User: The target is an RNA-binding protein from Pseudomonadota, or possibly one domain of it: MKRKFLALSIVAPSGQRIAQGMKTLEVRSWHPEQLPLKDLLLVENKNFLNHDADEEQGVAVALVDVESVHVWQRNEVEAACASYWAEGYFAWQLSNVRPIKNRVEVPAKRKIYLIEMDHA

The starting nanobody is: DVQLVESGGGLVQPGGSLRLSCAASGRTSSIYSMGWFRQAPGKEREFIGAIDLSDGTTYYALSEKGRFTISRDNSKNTLYLQMNSLRPEDTAVYYCAAHRGPIDPDDKFYDYWGQGTLVTVSS

Where do they meet?

Reply: The site consists mostly of target loops. Binder F47, Y59, I103 and P105 gather around target F48, whose backbone hydrogen-bonds to those of binder Y60 and L62. The binder's third hypervariable loop, CDR3, covers target Y89, while CDR1 and CDR2 reach target Y84 and S83. Numbering is sequential along each chain, not an antibody scheme. All structures and binding outcomes here are computed predictions, not measurements.

User: With the starting design as the baseline, what does S54I do?

Reply: It is predicted to be neutral. In CDR2, S54 hydrogen-bonds to target S83, whereas isoleucine rests against target S83 and Y84. The added packing may offset the lost bond. The baseline is unchanged.

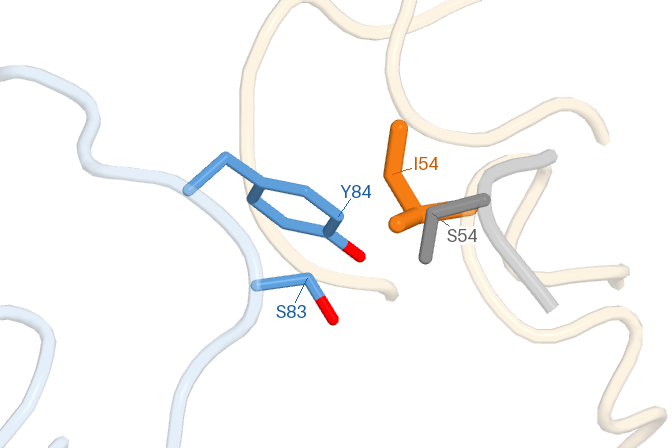
S54I beside target S83 and Y84, with the old side chain gray, the new one orange and target residues blue. These views use one predicted model apiece and draw its polar contacts as dashes; the text follows the consensus of the predictions, so the two can differ.

User: And Y59W?

Reply: The modelled interface deteriorates. Y59, in CDR2, lies against target V11 and F48, and the larger tryptophan may fit that space poorly. The design cannot be placed reliably on the target, so its contacts are unknown.

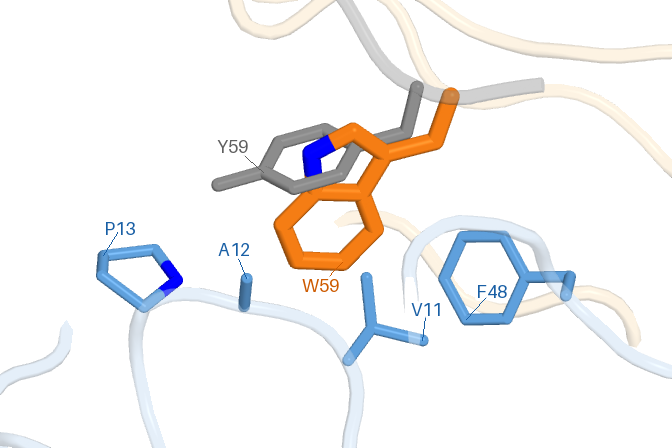
Y59W with target V11, A12, P13 and F48.

User: What about F109L?

Reply: This mutation is predicted to be beneficial and enters the baseline. F109, in CDR3, contacts target S29, G88 and Y89. Leucine keeps S29 and Y89 while giving up G88, which suggests that a smaller, branched hydrophobic group sits more comfortably here than a rigid ring.

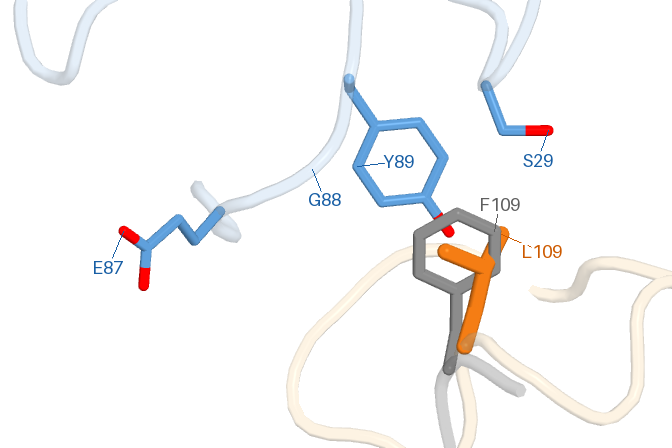
F109L with target S29, E87, G88 and Y89.

User: How does Y59P compare with that baseline?

Reply: It is far inferior by the score. In this baseline, Y59 both packs against target V11 and F48 and hydrogen-bonds to the backbone of target A12. Proline offers neither the aromatic ring nor the hydroxyl, and no dependable complex emerges. Together with Y59W, this points to a need for tyrosine's particular shape.

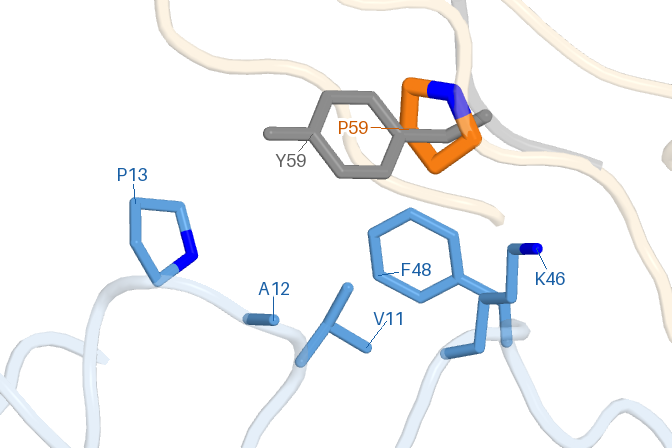
Y59P with target V11, A12, P13, K46 and F48.

User: What happens with G101F?

Reply: The design is predicted to bind much more weakly. G101, in CDR3, only grazes target Y84 and A86, and with phenylalanine the binder's placement becomes uncertain. There may be no room for a ring, or the loop may need a backbone shape that glycine adopts most easily.

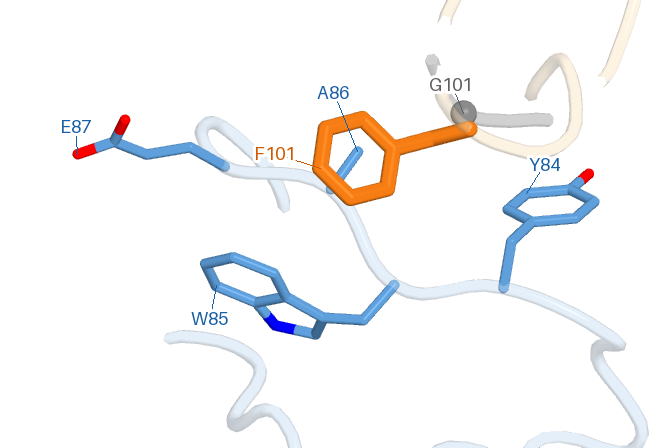
G101F laid onto the earlier design's pose, with target Y84, W85, A86 and E87.

User: And G101R?

Reply: It is predicted to be strongly deleterious. Glycine's light contact with target Y84 and A86 again gives way to an unresolved binding mode. Arginine is flexible and charged, so the trouble probably goes beyond phenylalanine's rigidity or hydrophobicity.

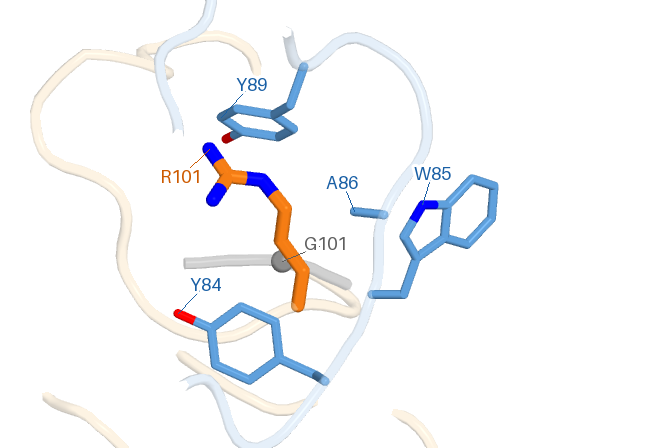
G101R laid onto the earlier design's pose, with target Y84, W85, A86 and Y89.

User: What does L109P do?

Reply: The modelled interface deteriorates sharply. L109 nestles against target S29 and Y89, while the proline design has no trustworthy placement. Although leucine outranks phenylalanine, smaller is not always better: proline may reach too short a distance or distort the CDR3 backbone.

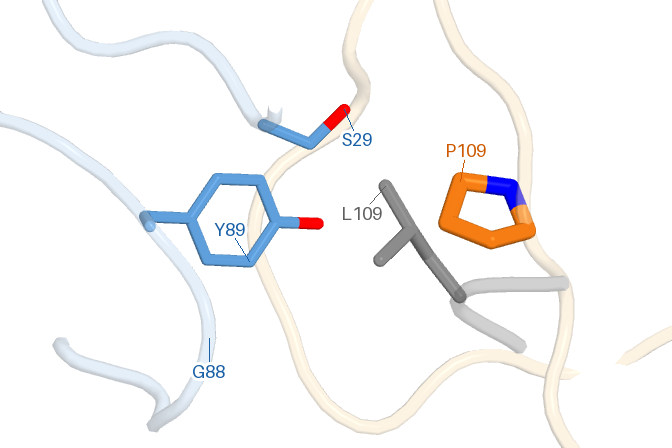
L109P with target S29, G88 and Y89.

User: How does G101Y fare?

Reply: It is predicted to be very harmful. Where glycine skims target Y84 and A86, tyrosine leaves the complex ill defined. All three bulky replacements behave alike, consistent with tight space or a need for glycine's backbone freedom.

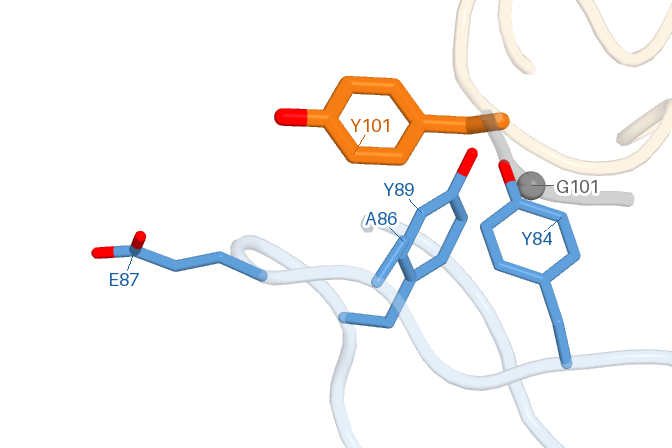
G101Y with target Y84, A86, E87 and Y89.

User: What about K108F?

Reply: By the score, this design is far inferior. K108, in CDR3, has no persistent contact with the target, and the variant cannot be positioned with confidence, so contacts do not explain the result. Swapping a charge for a hydrophobic ring might alter the loop's shape.

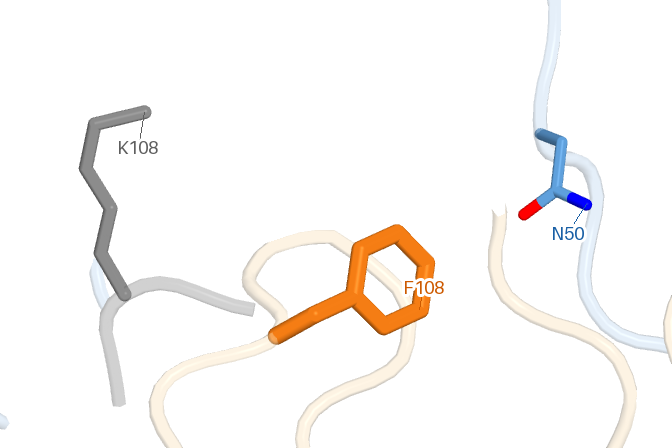
K108F laid onto the earlier design's pose, with target N50.

User: And H99N?

Reply: It is predicted to be harmless, but brings no gain and is not kept. H99, in CDR3, hydrogen-bonds to target Y89, which the shorter asparagine only brushes. That bond seems dispensable, perhaps because binder D104 also engages Y89.

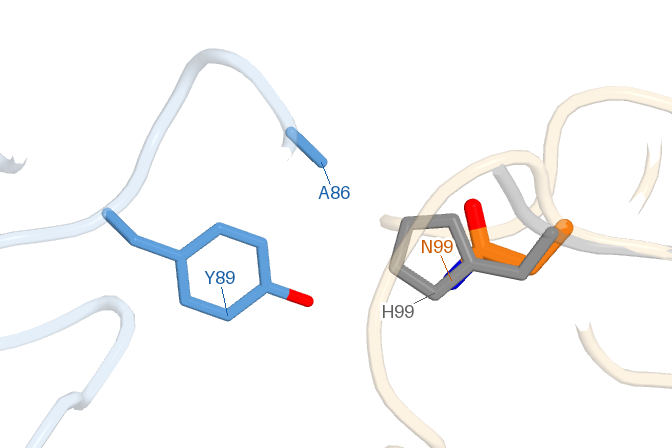
H99N with target A86 and Y89.

User: What does S54T change?

Reply: The modelled interface holds level, and serine stays. In this baseline S54 makes only faint contact with target S83, while threonine, with its extra methyl group, leans on target Y84. As with isoleucine, more packing from this position brings no clear advantage.

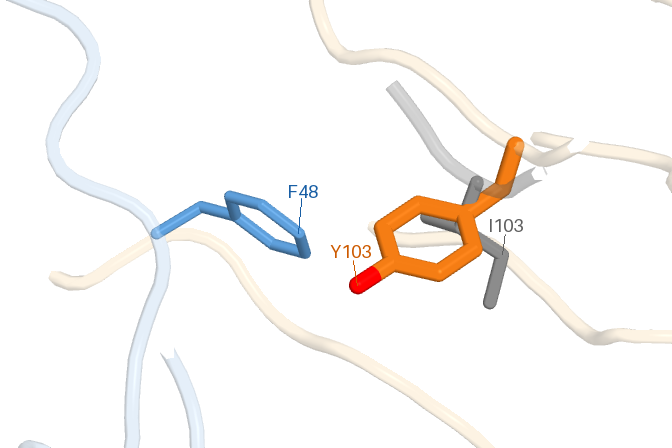
I103Y with target F48.

User: That skips a design: what does I103Y, which precedes S54T, do to the same baseline?

Reply: It is predicted to be strongly deleterious. I103, in CDR3, belongs to the hydrophobic cluster around target F48, and the tyrosine design yields no reliable arrangement. A longer side chain with a polar tip probably suits that cluster less well than compact isoleucine. Neither I103Y nor S54T is carried forward.

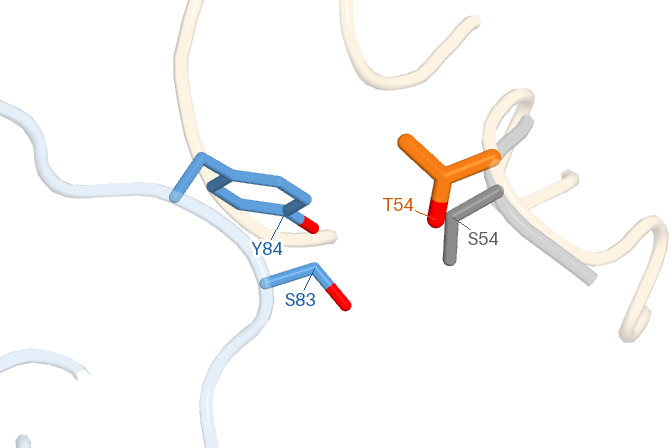
S54T with target S83 and Y84.

User: How about D106Q?

Reply: The mutation is predicted to be neutral and is set aside. D106, in CDR3, hardly reaches target S29, whereas the longer glutamine hydrogen-bonds to it. Meanwhile, packing against target Y84 passes from binder P102 to S54. The gains and losses may cancel.

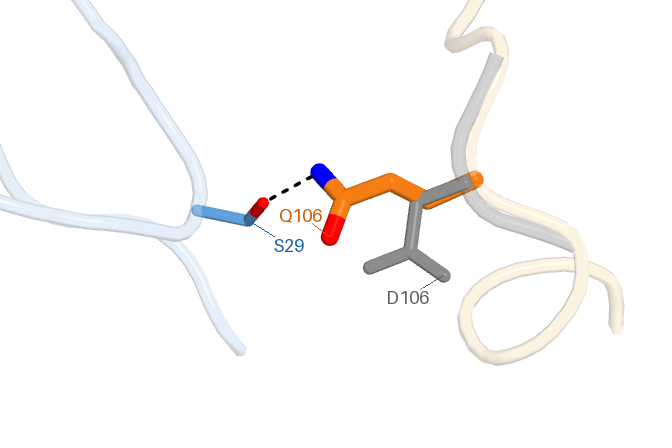
D106Q with target S29.

User: What does L53W do?

Reply: This design is predicted to bind more tightly and becomes the baseline. L53, in CDR2, has no lasting target contact, and tryptophan itself only grazes target Y84. However, neighboring S54 now packs against Y84 and forms hydrogen bonds with it, including through backbone, while binder P102 loses its packing there. The benefit therefore looks indirect, with tryptophan perhaps repositioning CDR2.

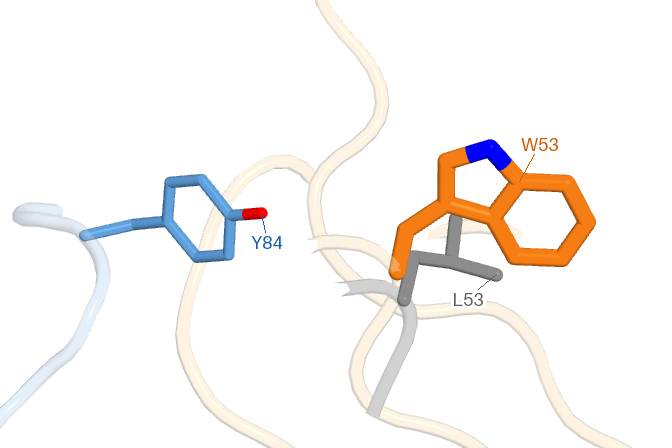
L53W with target Y84.

User: And I31T?

Reply: The modelled interface improves greatly, so I31T joins F109L and L53W in the baseline. I31, in CDR1, makes no consistent target contact, and threonine touches target Y84 only lightly. Elsewhere, binder W53 gains a backbone hydrogen bond to Y84, and H99 packs against target Y89. Binder Y32 and S54 lose their packing on Y84, and S54 also loses a hydrogen bond to it. A smaller, polar residue may let the loops settle differently, though these exchanges do not fully explain the size of the gain.

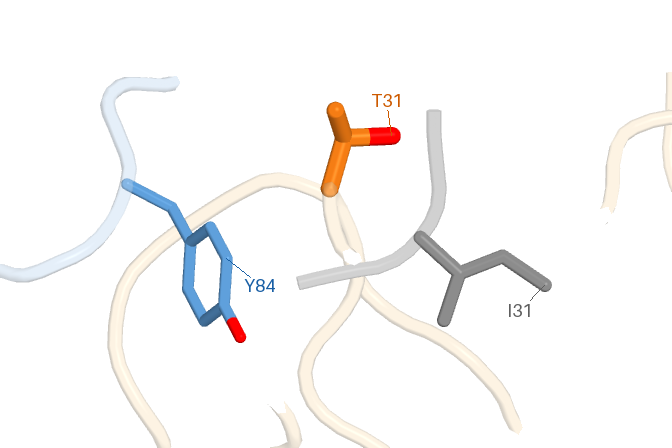
I31T with target Y84, the old binder laid onto the new pose.

User: What about Y32I?

Reply: It is inferior by the score. Either residue at this CDR1 position makes a backbone hydrogen bond to target Y84, and binder T31 even gains packing on Y84, so the contacts leave the decline unexplained. The tyrosine ring may help support the binder's own loops.

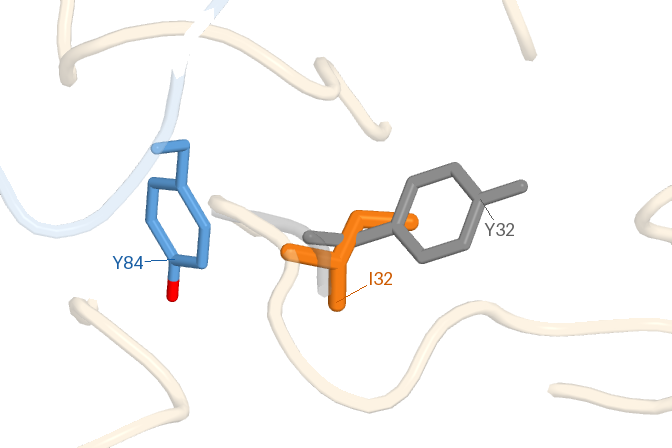
Y32I with target Y84.

User: How does P102W fare?

Reply: It is predicted to be very harmful. P102, in CDR3, sits against target W72 and Y89, but tryptophan meets target R17 instead. The binder also loses the hydrogen bond from D52 to target S83, the backbone bond from W53 to target Y84, and H99's packing on target Y89. Replacing a compact, rigid residue with a bulky one appears to disturb both CDR2 and CDR3.

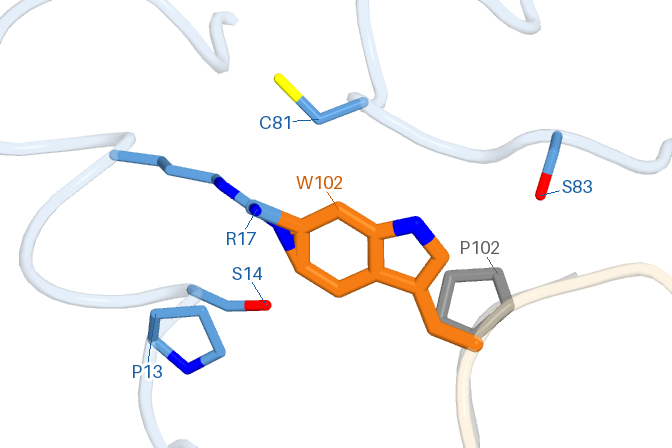
P102W with target P13, S14, R17, C81 and S83, the old binder laid onto the new pose.

User: And T31W?

Reply: The design is predicted to bind more weakly, so threonine stays. Both residues merely brush target Y84, but binder L62, in the framework, loses its packing against target D54. Since threonine outranks both isoleucine and tryptophan, this position seems to prefer something small and polar.

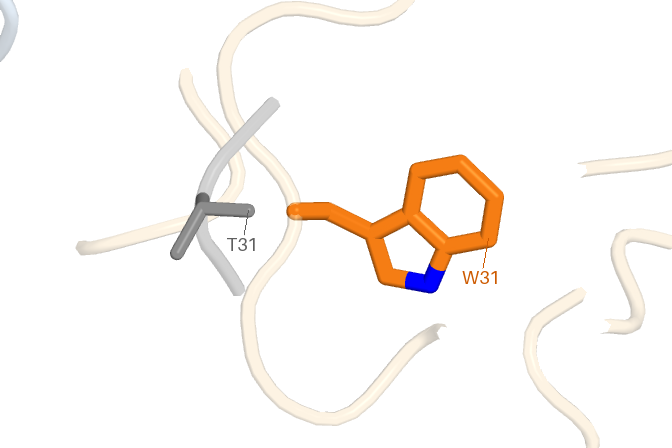
T31W with the old binder laid onto the new pose and no target residue near enough to draw.

User: Which design is best overall?

Reply: The one carrying I31T, L53W and F109L. It is far superior to the start by the score, and its interface is predicted with confidence.

Its sequence is: DVQLVESGGGLVQPGGSLRLSCAASGRTSSTYSMGWFRQAPGKEREFIGAIDWSDGTTYYALSEKGRFTISRDNSKNTLYLQMNSLRPEDTAVYYCAAHRGPIDPDDKLYDYWGQGTLVTVSS

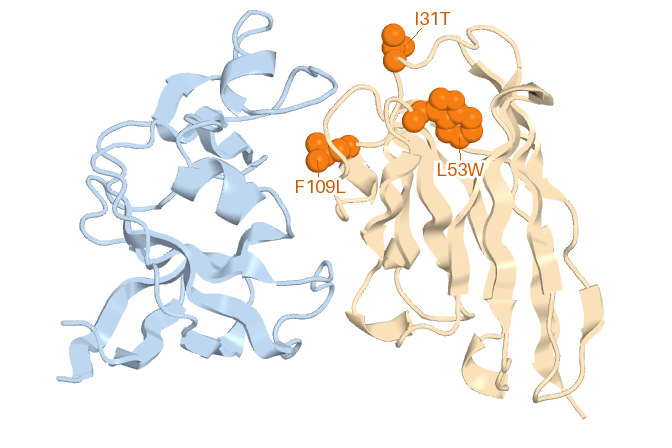
The whole final complex, with the target pale blue, the binder pale orange and side chains that differ from the start as orange spheres.

User: What does this target want from a binder?

Reply: The predictions favor a binder that engages three aromatic target residues. Around target F48, they favor hydrophobic packing from binder F47, Y59, I103 and P105, backed by backbone hydrogen bonds from Y60 and L62. At target Y89, they favor compact nonpolar P102 and L109, with hydrogen bonds from D104 and the more replaceable H99. Target Y84 is held largely by hydrogen bonds from binder S30, Y32, D52, W53 and S54, most involving backbone. Small, polar T31 and aromatic Y32 and W53 seem to help by shaping those loops.

Binder positions 54, 99 and 106 tolerate the mutations tried, without predicted gain. The predictions favor keeping G101 and K108, and they disfavor proline at 59 or 109 and extra bulk at 31, 59, 101, 102 or 103.